# Designing a minibinder for a DUF3783 domain protein

How do you grip a surface that is part greasy helix and part bare backbone? That is the problem at this site on a DUF3783 domain-containing protein from Oscillospiraceae. A helix rich in leucine and alanine lies beside an exposed strand edge, with charged glutamates at the margins. All structures and binding effects here are computed rather than measured, so they may be mistaken.

Target sequence: MFMSRKLLLFGFEELPTILAAAAAAGPFGAEVVPVARQDYNKPLAVLAGLDDDPGTVLPFNGGPLGGRMVVLCGLEDQVDRLLPALSQAGIGRDCLKAVLTPHNRTWTAVKLYQELLREHQAMNGR

Starting minibinder, 72 residues: GPNYVGLKVVVDVPEGDEELRRAYEEVRRAAEEFPPVFAVYLPVDSPDNRREILEFLEEFARQLLEERRRRQ

This is the structural model for those sequences.
Amino acid sequence: MFMSRKLLLFGFEELPTILAAAAAAGPFGAEVVPVARQDYNKPLAVLAGLDDDPGTVLPFNGGPLGGRMVVLCGLEDQVDRLLPALSQAGIGRDCLKAVLTPHNRTWTAVKLYQELLREHQAMNGR
Amino acid sequence: GPNYVGLKVVVDVPEGDEELRRAYEEVRRAAEEFPPVFAVYLPVDSPDNRREILEFLEEFARQLLEERRRRQ
């Protein structure tokens, strides 16, 4: 299945930062898509445009994630080049990062964020 | 400030927002001559977010017109 190249942004509230991410992702042919909090309970594949949105999921009414997260879609072979470019644009280690995979495509942003946060904390030993 | 020439922007303009629609359409027309090199989708989901997007579109339009003059 061919995927369009996208960088999904979660927890990004500042337009200049979103535009900086777009500039960093441009050489990789990726569109930057900020995701509204009301959509945090939708499957990642729906947010990436890989599955249709059936329109049956109620808007998410929970709190913010607690930090920033990006999801790389269709960019699996570019991670080693893209991550430094994001860091130079101000999206560094304080932002959790994942690739969209067959395993996580049905997860919500909330579930993915919690898993990444747990992994990040385990790696840092604190 | 930042140079947006080469940006393809898609703005989700709310129904009935003629001011934002006109600003967005001006950018789309002015950008037709420039090959896109990076891309962003911008939802409009609050009055503050709307204000920032409008200000961005106005600046982007100015940059596009200036770049057009330079290339002539």

At the start, the binder's second strand runs along the target's strand, with binder A39 and Y41 making backbone hydrogen bonds to target V32. Binder Y4, F38, V40, L42, E52 and F56 meet the target helix. Each step makes one change to the current lead, the best design so far.

Step 1. Carrying A39->F, the binder is predicted to attach to the target less firmly. Binder A39 rests against target E31 while its backbone bonds to V32. With phenylalanine there is no reliable bound arrangement, perhaps because the ring crowds the paired strands. Alanine stays.

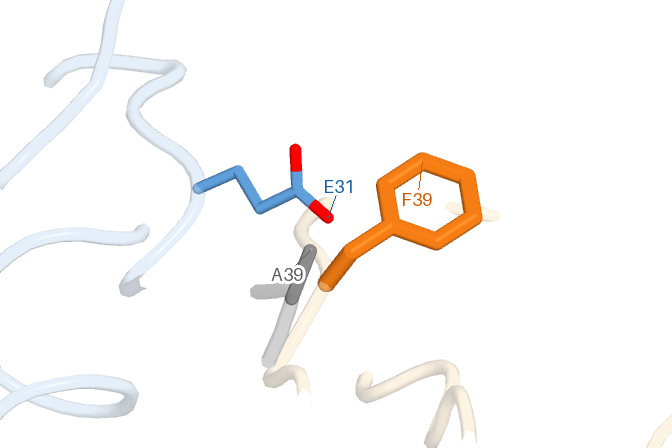
A39->F overlaid on the earlier design's pose near target E31, with the old side chain gray, the new one orange and target residues blue. Here and below, any dashes link polar atoms that lie close in one sampled model; only those that persist from model to model count as bonds in the text.

Step 2. When you put Y4->F into the binder, predicted affinity falls. Y4 sits in a binder loop and leans on target L19. The change removes only a hydroxyl, yet the variant's placement becomes uncertain. That leucine contact does not explain the loss, and tyrosine is kept.

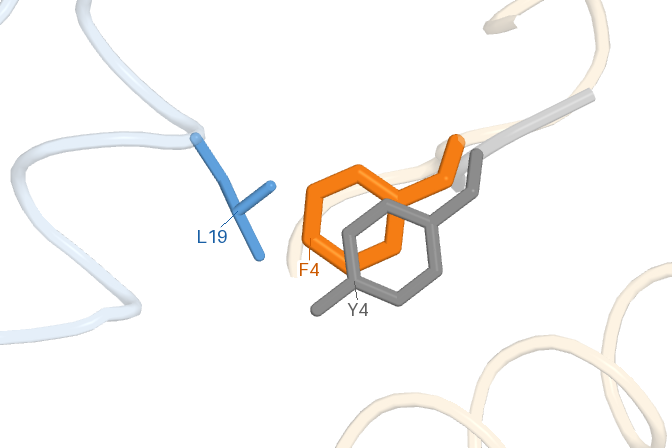
Y4->F beside target L19.

Step 3. Note that A39->G is expected to weaken the complex. Glycine lacks the methyl group that meets target E31, and no dependable binding mode emerges. Its flexibility may also loosen the strand that bonds to target V32. The starting design remains the current lead.

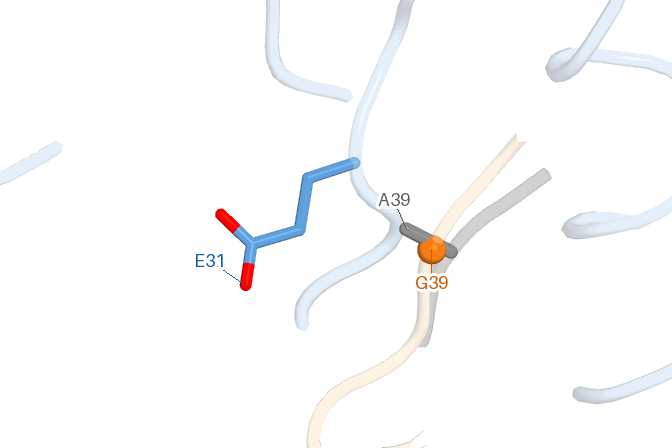
A39->G beside target E31.

Step 4. For the L42->M variant, computed affinity declines. L42, on the binder's second strand, sits against target L15, whereas the methionine variant cannot be placed with confidence. Both side chains are hydrophobic, so leucine's branched shape may be what matters. It stays.

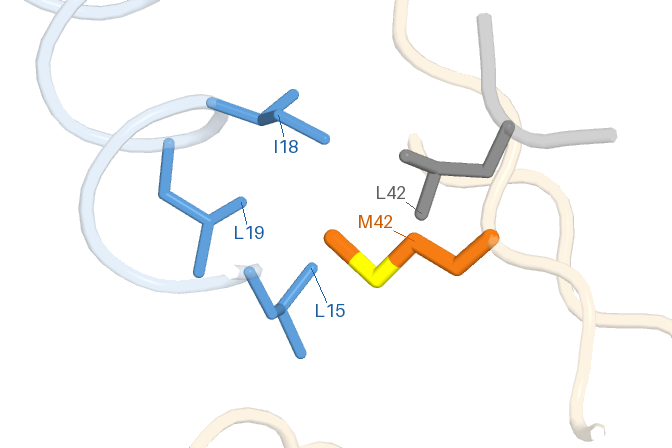
L42->M with target L15, I18 and L19.

Step 5. Per the model, F38->E probably lowers affinity. Binder F38 reaches from the second strand to cover target A22 and A23, while the glutamate variant finds no clear docking position. Two alanines offer nothing to offset a buried charge, a likely reason for the loss. The change is dropped.

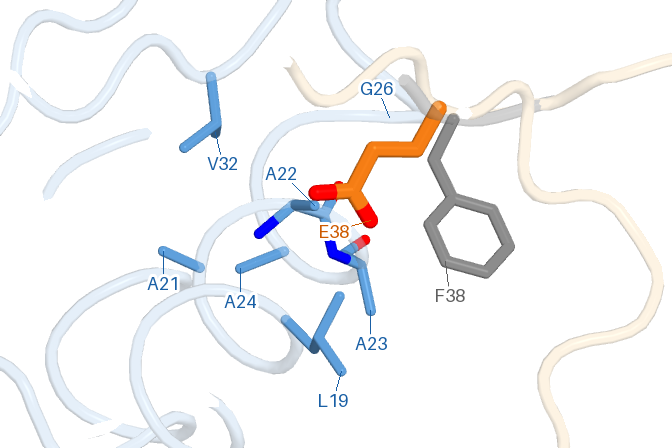
F38->E overlaid on the earlier design's pose, with target residues including L19, A22, A23 and G26.

Step 6. Carrying E52->R, the binder is expected to hold the target less firmly. E52, on the binder's second helix, touches target L15. Arginine might seem suited to nearby target E13 and E14, but the modelled complex is too uncertain to show any pairing. The current lead stands.

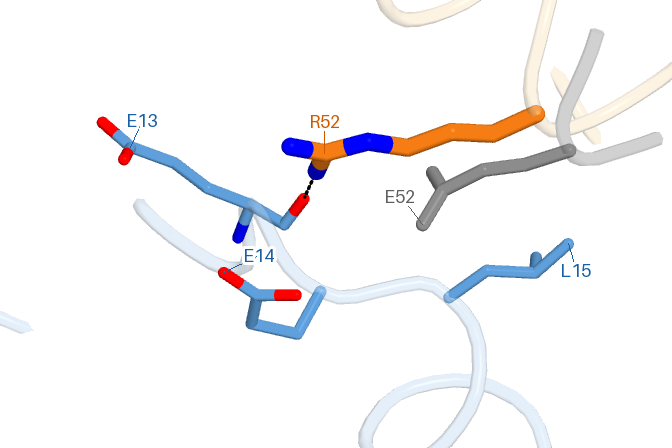
E52->R with target E13, E14 and L15.

Step 7. When you put Y4->I into the binder, modelled affinity drops. Isoleucine is a plausible partner for target L19, but no trustworthy pose shows it taking over tyrosine's contact. Since phenylalanine also loses, this loop may need both ring and hydroxyl. Y4 stays.

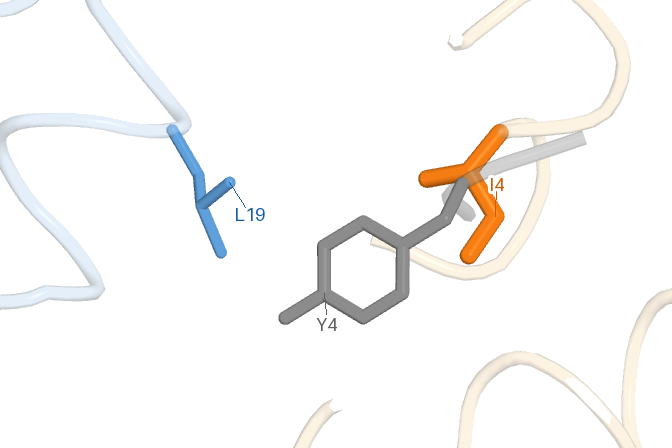
Y4->I overlaid on the earlier design's pose near target L19.

Step 8. Y41->R is expected to leave the strength of the complex about the same. On the binder's second strand, arginine keeps the backbone hydrogen bond to target V32 and adds contact with V33. That brings no clear benefit, so the starting design remains the current lead.

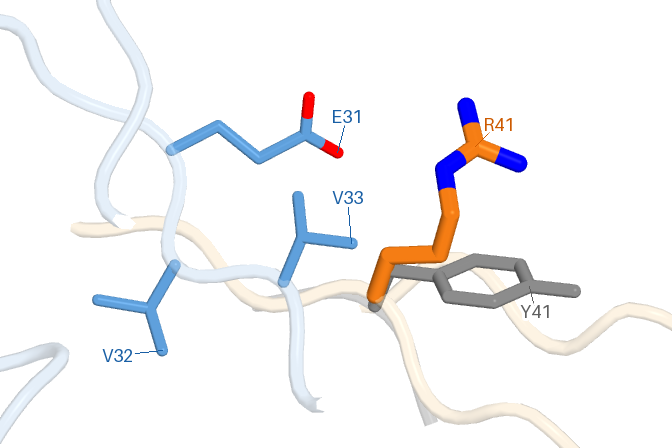
Y41->R with target E31, V32 and V33.

Step 9. For the V40->F variant, predicted affinity declines. Binder V40 nestles against target A22 and V32, where helix meets strand. The phenylalanine variant has no well-defined bound position, possibly because its ring is too large for that space. Valine is retained.

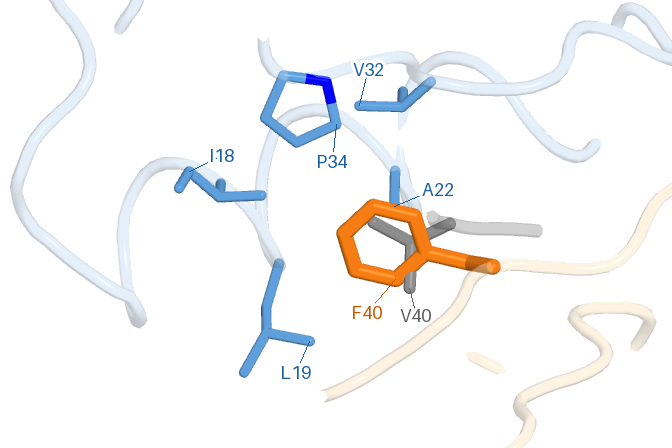
V40->F with target I18, L19, A22, V32 and P34.

Step 10. Per the model, L7->I probably reduces affinity. L7 lies on the binder's first strand and only grazes target L19. With isoleucine, the docking becomes uncertain. So faint a contact explains little, and the cause may lie in the binder's own packing. Leucine stays.

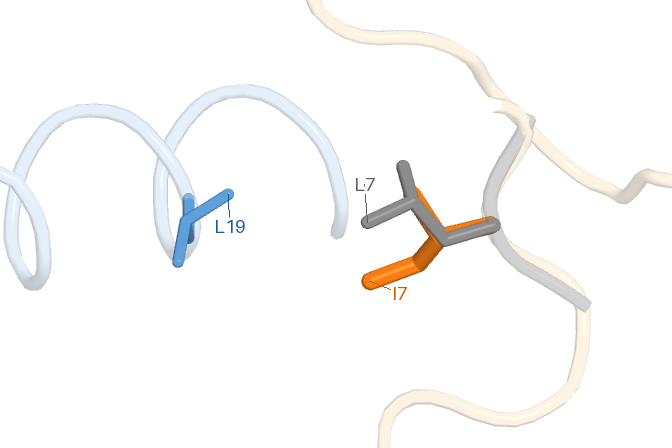
L7->I overlaid on the earlier design's pose near target L19.

Step 11. Carrying E52->Q, the binder is predicted to attach more firmly. Glutamine keeps the packing against target L15 and adds hydrogen bonds to the backbone of E13 and L15. Its neutral amide can both donate and accept, which may suit this spot better than charged glutamate or arginine. Elsewhere, binder Y41 gains contact with target V33, and binder D45 with target A36. This becomes the current lead.

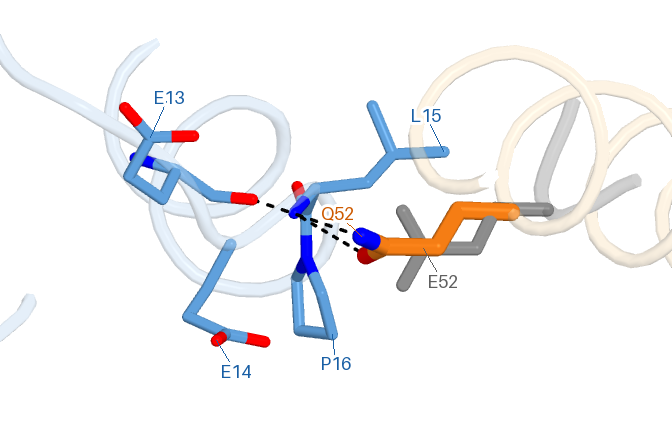
E52->Q with target E13, E14, L15 and P16.

Step 12. When you put Y41->R into the binder that now carries Q52, computed affinity rises. Arginine gives up tyrosine's contact with target V33, keeps the backbone bond to V32 and forms a salt bridge with E31. The same change is neutral in step 8, where that bridge is absent, so its value seems to depend on the surrounding interface. R41 is carried forward.

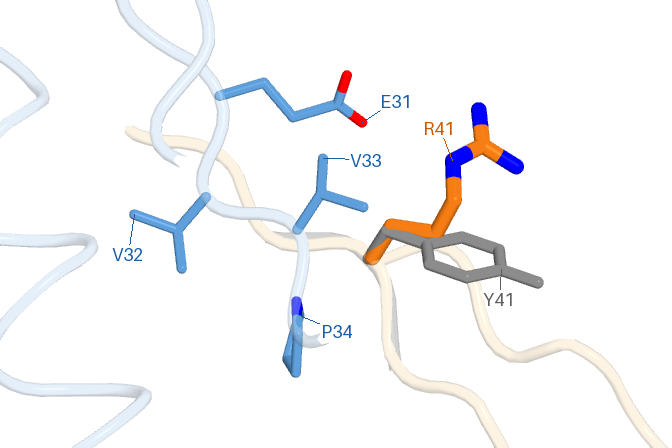
Y41->R with target E31, V32, V33 and P34.

Step 13. Note that N49->M is expected to strengthen the complex greatly. N49, on the binder's second helix, has no lasting contact with the target. Methionine reaches target E13 and L15, and its longer, nonpolar chain probably buries surface that asparagine leaves open. M49 joins Q52 and R41 in the current lead.

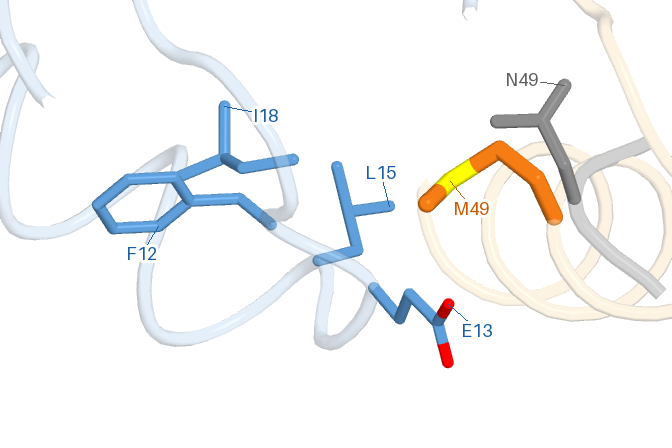
N49->M with target F12, E13, L15 and I18.

Step 14. For the F56->Y variant, modelled affinity declines. Either ring on the binder's second helix meets target L15 and L19, but the interface shifts elsewhere. Binder F38 gains target G26, and binder V40 gains target A22 and P34. Meanwhile, binder A39 leaves target E31, and both A39 and R41 lose their backbone bonds to target V32. Accommodating the hydroxyl appears to cost the strand pairing, so F56 stays.

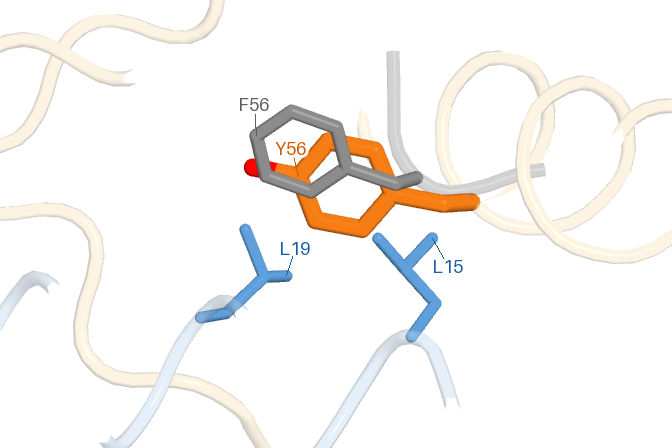
F56->Y with target L15 and L19.

Step 15. Per the model, V37->L probably makes little difference to affinity. This binder loop residue only brushes target G26, whether it is valine or leucine. The extra carbon seems to find nothing useful to cover, and the current lead keeps valine.

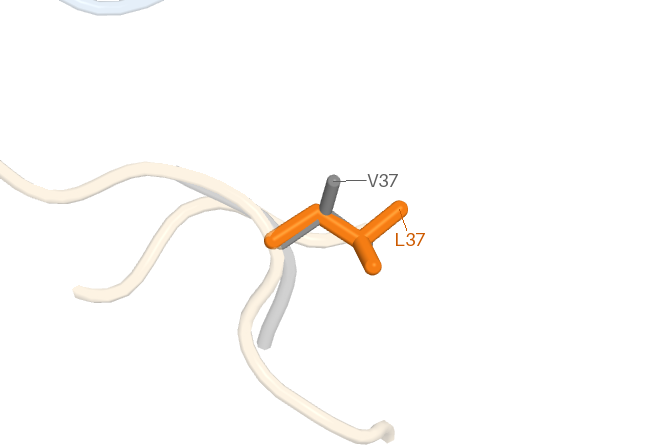
V37->L, with no target residue close enough to be drawn.

Step 16. Carrying V40->W, the binder is predicted to attach far less firmly. In the current lead, V40 contacts target V32. Tryptophan also reaches target L15, I18, L19 and A22, while binder F38 gains target G26. More contact need not mean a better fit: together with step 9, this suggests that a large ring strains the interface here. Valine stays.

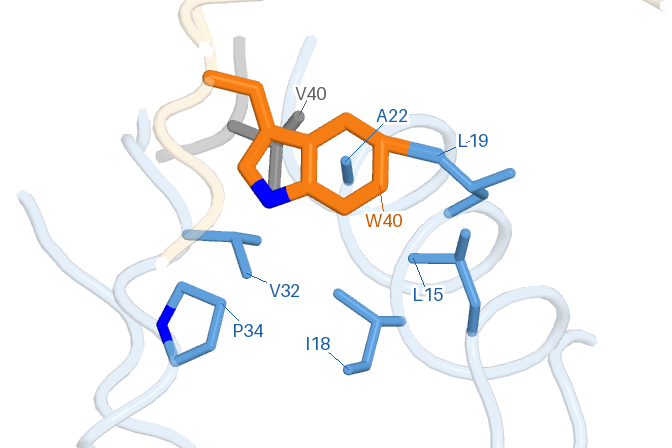
V40->W with target L15, I18, L19, A22, V32 and P34.

Step 17. When you put F38->M into the binder, predicted affinity rises. Methionine covers target A22 and A23 just as phenylalanine does, so the contacts alone do not explain the gain. A flexible chain may fit this shallow patch better than a ring, without the charge that glutamate brings. M38 enters the current lead.

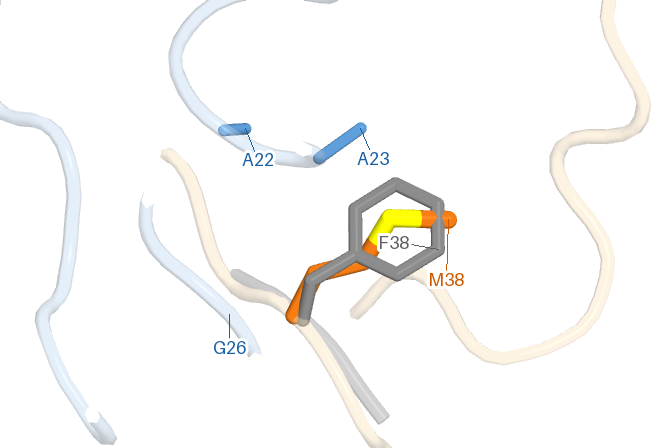
F38->M with target A22, A23 and G26.

Step 18. A39->E is expected to weaken the complex severely. Binder A39 lies against target E31 and bonds to the V32 backbone, whereas glutamate hardly reaches either residue. Repulsion between the two glutamates plausibly pries the strands apart here. Alanine is kept.

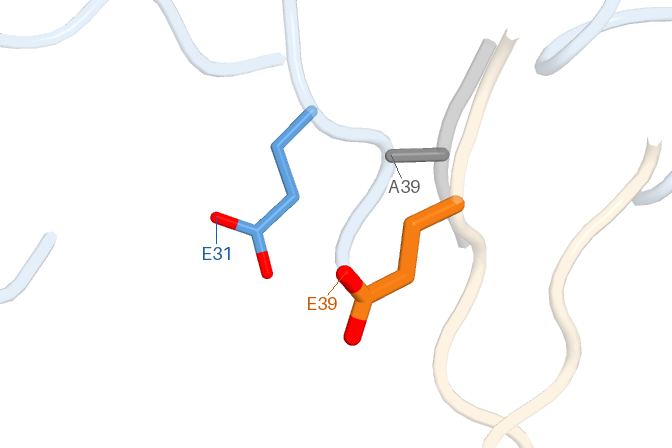
A39->E beside target E31.

The best design overall carries F38->M/Y41->R/N49->M/E52->Q. It is predicted to bind far better than the start, and its interface is modelled with confidence.

Final sequence: GPNYVGLKVVVDVPEGDEELRRAYEEVRRAAEEFPPVMAVRLPVDSPDMRRQILEFLEEFARQLLEERRRRQ

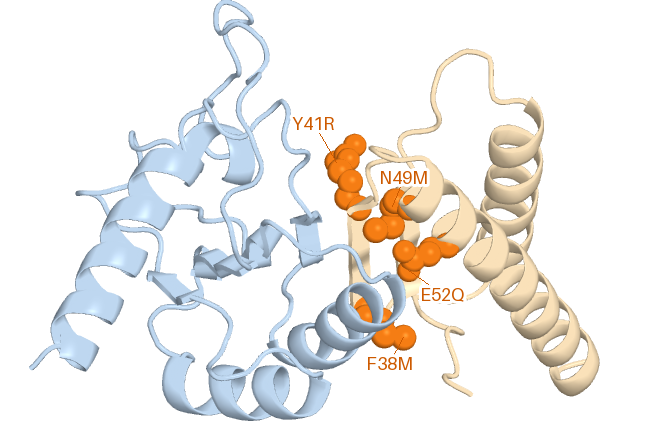
The whole final complex, with the target pale blue, the binder pale orange and the side chains that differ from the start as orange spheres.

So what does this target want? Along its exposed strand, the predictions favor backbone pairing between binder positions 39 and 41 and target V32. Alanine suits 39 better than glycine, phenylalanine or glutamate, and compact valine suits 40. Arginine helps at 41 once Q52 is present, although its salt bridge to target E31 does not persist in the final model.

Along the target helix, the predictions favor well-fitted nonpolar side chains. Binder M38 covers target A22 and A23, binder L42, M49 and F56 gather around target L15, and binder Y4 joins F56 on target L19. Methionine at 49 gives the largest predicted gain, while neutral glutamine at 52 bonds to the target backbone where the helix begins.

The predictions argue against large rings at binder positions 39 and 40, glutamate at 38 or 39, and either charge at 52. They also disfavor the seemingly mild swaps tried at 4, 7, 42 and 56. The favored binder keeps the strands paired and covers target L15 without crowding the space between helix and strand.